Client: The target is a bacterial PaaB family protein, associated with phenylacetic acid degradation. Its sequence is: MATGQLYEVFARRTRDEALGHVGTVNATSIDFARVYARTTYDEENWIEMVVVKRVAMVPVIELEPLVEFKEAD

The starting minibinder, 83 residues long, is: SPYQRRYEARAAELQARHEALLAEIIAANSTDPAIVQRFLDAAQQLEGEMAELDRAGEEPDEMLGNLMFQNKKLIEKLQRMLQ

Modelled complex:
Amino acid sequence: MATGQLYEVFARRTRDEALGHVGTVNATSIDFARVYARTTYDEENWIEMVVVKRVAMVPVIELEPLVEFKEAD
Amino acid sequence: SPYQRRYEARAAELQARHEALLAEIIAANSTDPAIVQRFLDAAQQLEGEMAELDRAGEEPDEMLGNLMFQNKKLIEKLQRMLQ
Repeated sequence: MATGQLYEVFARRTRDEALGHVGTVNATSIDFARVYARTTYDEENWIEMVVVKRVAMVPVIELEPLVEFKEAD
Repeated sequence: SPYQRRYEARAAELQARHEALLAEIIAANSTDPAIVQRFLDAAQQLEGEMAELDRAGEEPDEMLGNLMFQNKKLIEKLQRMLQ
């Protein structure tokens, strides 16, 4: 099966709120990602929904990796 | 193994057909019930073939599971368009 790209989905229900993260979709093109986002997260009455490729998101603060454990004598 | 290679080839074929169908639906951009019904019939055929492959698998396949989920959502959308 062809590997897709991860797209993060942001949406809001009202003009008074900021776009919030609602989930992720995997798609092989932006056109498919737009459809998958709408159909996957279709239980709310969204007034705005956007997708962004995960790889286009530039980290500012990164998650700390799992601390390597080393045992002392 | 020969069985795993056949499984993977079949899964790739089903993914390609799902994506081709989706591309056709996007390009058609139509609410004509006859056109929507033909798309629904195709999506339902894919659903059956995906379910058959899923039953033939020895372990859960996340990529096939995601494909089946997306195809089911497509079916639901097409059904709503016909109501």

How does it sit?

Consultant: Binder helices 1 and 3 form the interface. On helix 1, E19, L22, A23 and I26 gather around target F32, while H18 hydrogen-bonds to target Y36. On helix 3, F69, Q70 and K73 meet the target between Y36 and D42. Both helices also touch target M1. All structures and changes in binding here are computed, not measured.

Client: Call the best design so far the parent. What does the binder edit Q15->L do?

Consultant: Predicted affinity falls. Q15, on helix 1, lies against target M1 and A2 and hydrogen-bonds to the A2 backbone. Leucine's side chain cannot make that bond, a plausible cause, though the variant's placement is uncertain.

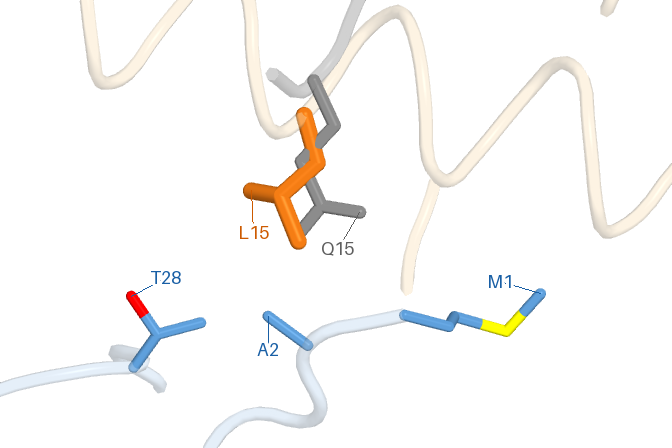
Q15->L near target M1, A2 and T28, with the old side chain gray, the new one orange and target residues blue. Each close-up shows one of several predicted models, with close polar atoms joined by dashes; the text goes by what most predictions agree on, which may be fewer bonds.

Client: And L22->A?

Consultant: It is predicted to weaken binding. L22 rests against the rings of target F32 and Y36, and alanine is probably too short to cover them. No reliable pose emerges to confirm that.

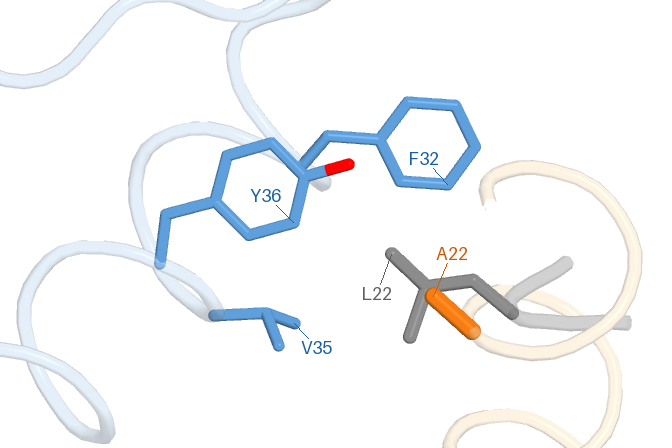
L22->A beside target F32, V35 and Y36.

Client: What about L22->K?

Consultant: It comes out behind in the prediction, with no dependable pose. Lysine has the length, but presumably brings charge to an aromatic patch suited to a hydrophobic partner.

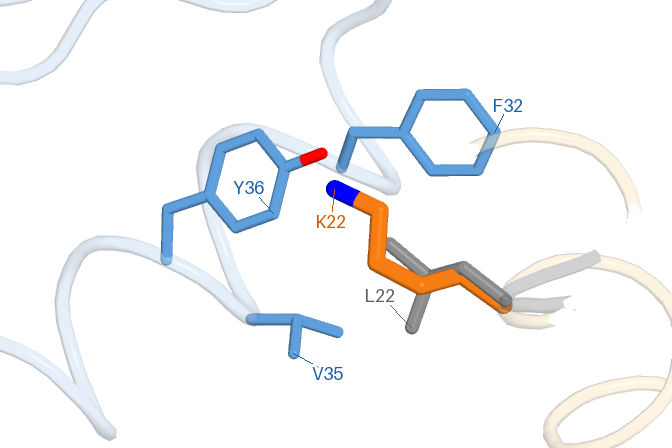
L22->K laid onto the parent's pose, with target F32, V35 and Y36.

Client: How does M63->L fare, on helix 3?

Consultant: Predicted affinity rises sharply, and this variant becomes the parent. Leucine touches target M1 as methionine does, while binder L22 gains contact with target V35, and binder K77 with target T39. The less flexible, branched side chain may help both helices settle.

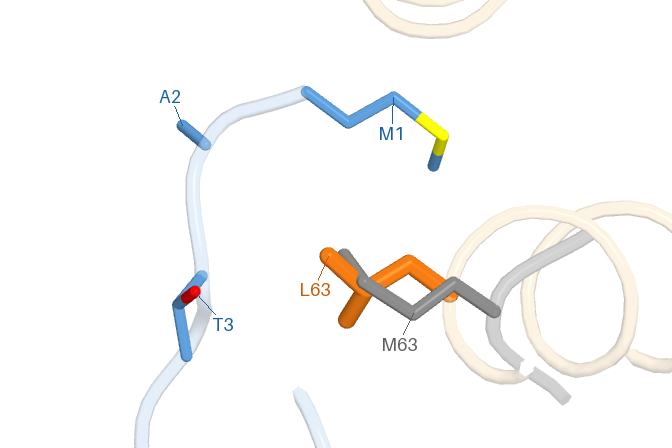
M63->L near target M1, A2 and T3.

Client: What about E19->K, A23->L and Q70->F together?

Consultant: They are predicted to destabilize the complex greatly, leaving its geometry unclear. In the parent, E19 hydrogen-bonds to target T28, E19 and A23 touch target F32, and Q70 meets target Y36. Charge reversal or crowding could be responsible, but no edit is isolated.

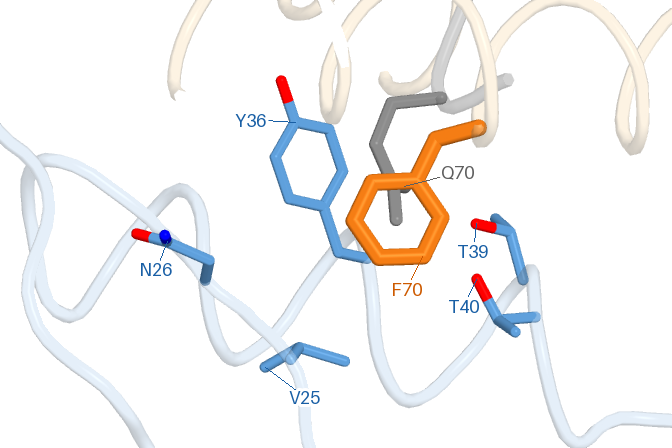
Q70->F among target V25, N26, Y36, T39 and T40.

Client: And I35->V?

Consultant: It is predicted to be neutral, so the parent stays. Neither side chain at this helix 2 position keeps contact with the target.

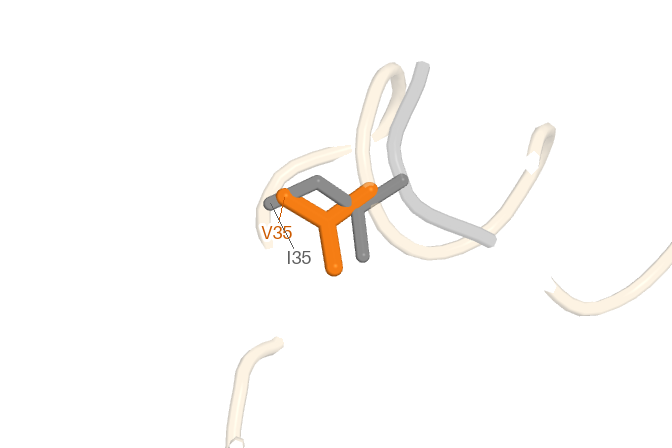
I35->V, with no target residue close enough to draw.

Client: What does Y3->R do?

Consultant: Predicted affinity hardly moves, and the edit is not kept. Early in helix 1, neither tyrosine nor arginine consistently reaches the target.

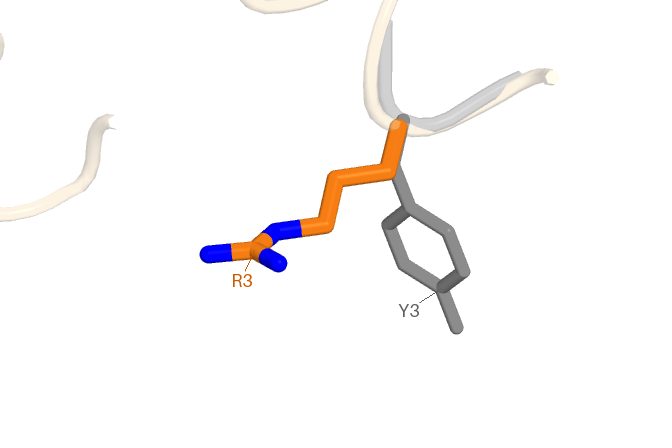
Y3->R, with no target residue near enough to show.

Client: And K77->L?

Consultant: It comes out level in the prediction and is not carried forward. Leucine lies against target T39 just as lysine does, suggesting that this contact needs no charge. Binder E76 also comes near the similarly negative target D42.

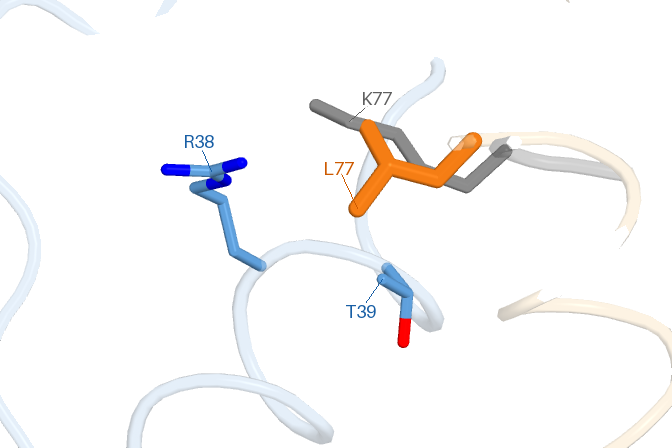
K77->L beside target R38 and T39.

Client: How about E19->W, Q70->G and R80->M?

Consultant: The combination is predicted to be strongly deleterious, with no trustworthy pose. It removes the side chains that hydrogen-bond to target T28, lean on target Y36 and form a salt bridge with target D42, respectively. Glycine may also loosen helix 3. Any of these could contribute.

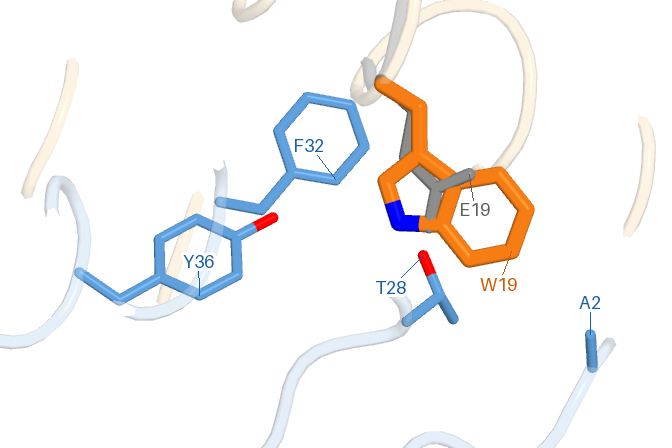
E19->W laid onto the parent's pose, with target A2, T28, F32 and Y36.

Client: What does L22->A do now that the parent carries L63?

Consultant: Predicted affinity falls steeply. Here L22 spans target F32, V35 and Y36. The variant cannot be placed reliably, but shortening the side chain likely leaves that hydrophobic patch poorly covered.

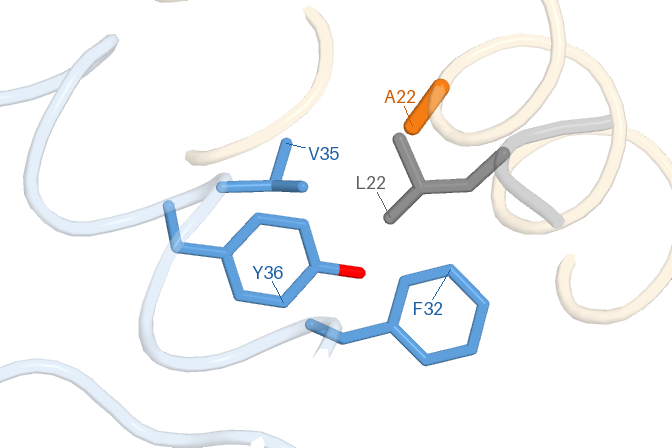
L22->A facing target F32, V35 and Y36.

Client: And Q45->A, G48->P and E58->G?

Consultant: Together they are predicted to strengthen binding greatly, giving a new parent. Positions 45 and 48 are in helix 2 and 58 is in a loop, all without lasting target contact before or after. Yet the pose shifts. Binder A12 and E13 replace A11 and Q15 against target M1, and Q15 moves its hydrogen bond from target A2 to N26. Proline and glycine may reshape the scaffold, but the contacts do not reveal which edit matters.

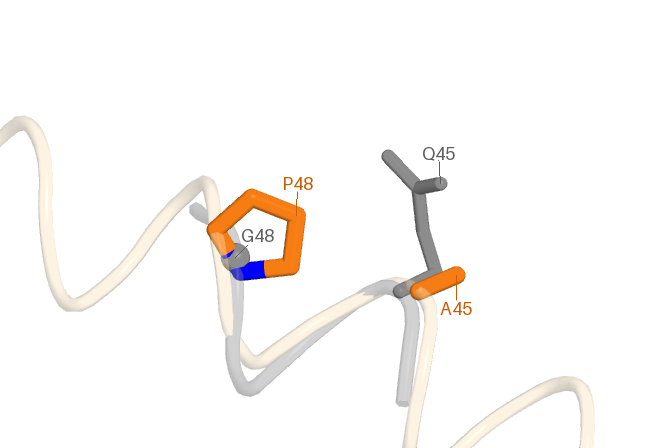
Q45->A and G48->P, with the old binder laid onto the new pose and no target residue close enough to draw.

Client: What about E19->Q?

Consultant: Predicted binding is about unchanged, and the parent keeps E19. Glutamine preserves the hydrogen bonds to target T28, backbone included, and the packing against target T28, F32 and Y36. Shape and hydrogen bonding seem to matter more here than negative charge.

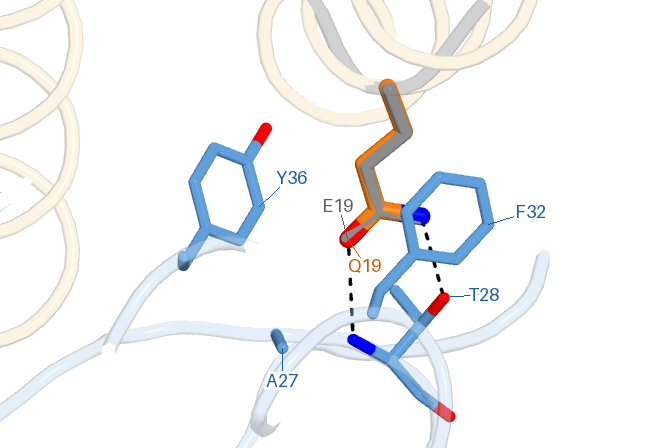
E19->Q near target A27, T28, F32 and Y36.

Client: And L67->N?

Consultant: It comes out far behind in the prediction. L67, on helix 3, only grazes target N26 and Y36, and asparagine grazes just Y36. The pose shifts, however: binder A12 and E13 leave target M1 and Q15 loses its bond to target N26, although binder I26 and N66 gain contacts. Leucine may support the binder's own packing, since its slight target contacts hardly explain the loss.

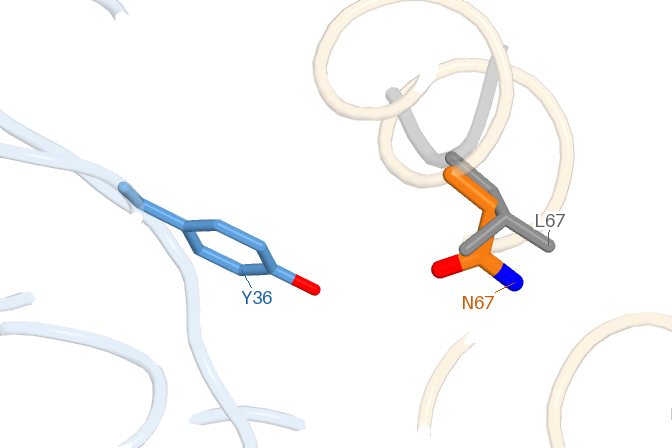
L67->N near target Y36, with the old binder laid onto the new pose.

Client: How do H18->Y, L22->Y and Q70->N fare?

Consultant: They are predicted to weaken binding substantially. Y18 touches target Y36 but lacks histidine's hydrogen bond. Y22 gains a bond to target T39 but loses F32. The shorter N70 gives up glutamine's close packing and its bond to the target N26 backbone. These losses cannot be weighed separately.

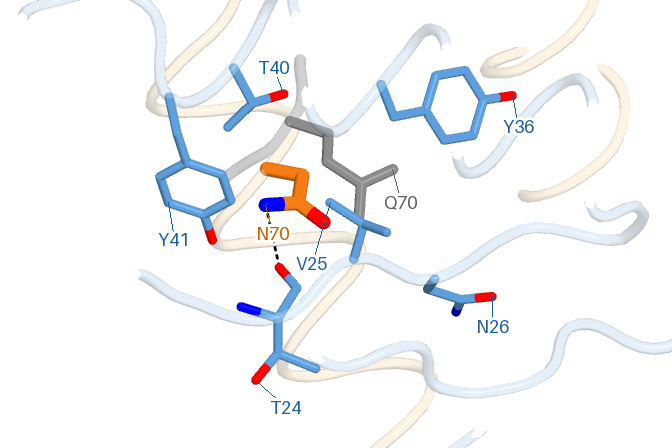
Q70->N among target T24, V25, N26, Y36, T40 and Y41.

Client: What about A12->L, E19->W and K73->L?

Consultant: Predicted affinity falls a long way, and the pose is unresolved. In the parent, A12 touches target M1, E19 bonds to target T28, and K73 forms a salt bridge with target E43. Added bulk and lost polar pairing are both plausible causes.

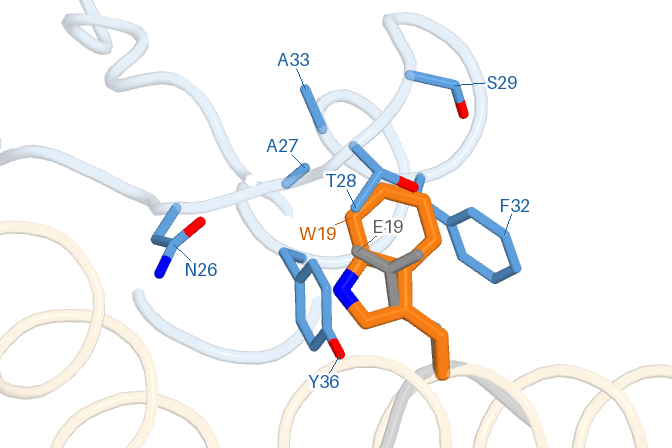
E19->W laid onto the parent's pose, with target residues including T28, F32 and Y36.

Client: And Q15->K, H18->A and F69->Y?

Consultant: The set is predicted to be neutral and is not kept. K15 hydrogen-bonds to target Q5 as well as N26, whereas A18 loses the bond to target Y36. Y69 retains contact with target T40 and Y41. Elsewhere, binder K73 gains a salt bridge to target D42, while A12 and E13 leave target M1. Gains and losses may cancel.

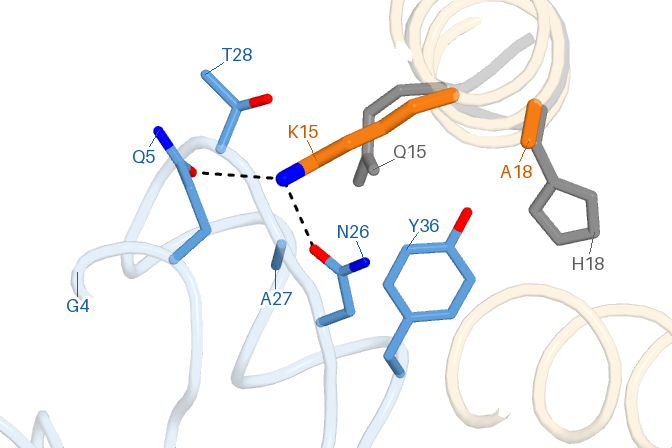
Q15->K and H18->A near target G4, Q5, N26, A27, T28 and Y36.

Client: What does A12->R do?

Consultant: It is predicted to destabilize the complex. Alanine sits against target M1, which arginine only brushes. The pose shifts, with binder Q15 leaving target N26 and T28 for its earlier partners, M1 and A2. A small side chain probably fits the parent's arrangement better.

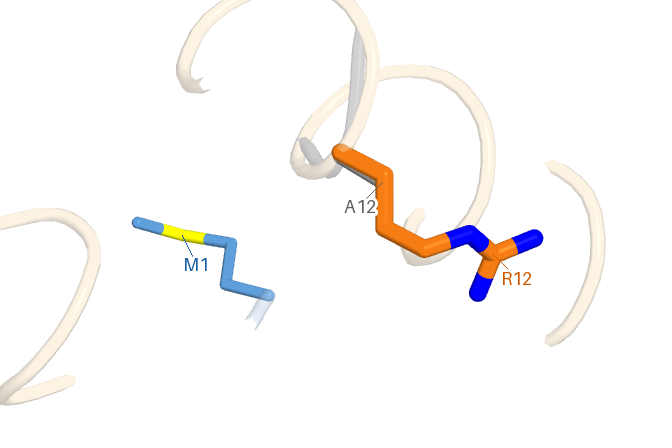
A12->R beside target M1, with the old binder laid onto the new pose.

Client: And E62->F, L63->Y and Q70->S?

Consultant: This variant comes out behind in the prediction. F62 loses glutamate's salt bridge to target R54 and scarcely reaches target L6. Y63 keeps leucine's contacts. S70 still touches target Y36 and bonds to T40, but loses V25 and N26. The contacts point toward positions 62 and 70 without isolating either.

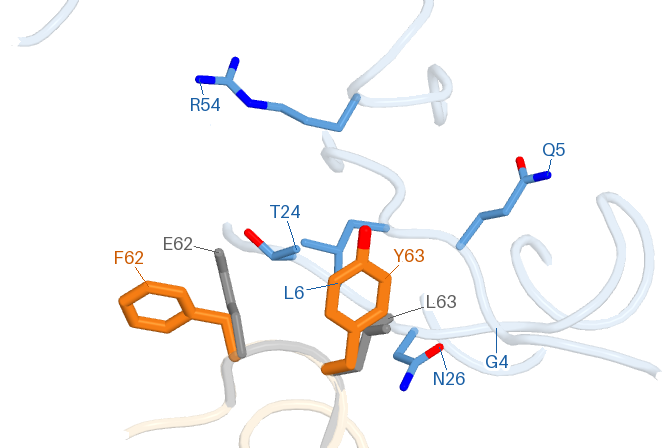
L63->Y and E62->F near target G4, Q5, L6, T24, N26 and R54.

Client: Which design is best overall?

Consultant: The one carrying M63->L, Q45->A, G48->P and E58->G, which is far ahead of the start in the prediction and has a confidently modelled interface: SPYQRRYEARAAELQARHEALLAEIIAANSTDPAIVQRFLDAAQALEPEMAELDRAGGEPDELLGNLMFQNKKLIEKLQRMLQ

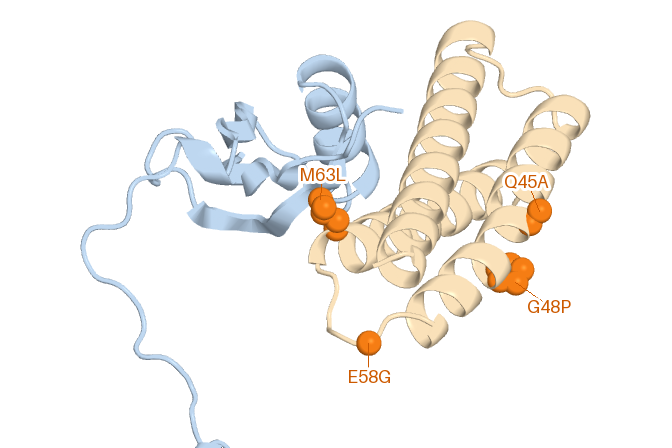
The final complex, with the target pale blue, the binder pale orange and side chains that differ from the start as orange spheres.

Client: So what does this target want from a binder?

Consultant: On binder helix 1, the predictions favor leucine at 22 over target F32, V35 and Y36, glutamate or glutamine at 19 for target T28, a hydrogen-bonding side chain at 15 for target N26, and a small residue at 12 beside target M1.

On helix 3, they favor leucine over methionine at 63, which ends up against target G4, Q5, L6 and N26, and leucine over asparagine at 67. The best model also has Q70 reaching the target N26 backbone, E62 pairing with target R54, and K73, K77 and R80 facing target D42 and E43, though their individual worth is less certain.

The predictions discourage shrinking or charging position 22, leucine at 15, arginine at 12, and combinations that put tryptophan at 19 or replace Q70. They also favor A45, P48 and G58 as a set, suggesting that residues away from the target can shape how the binding helices meet it.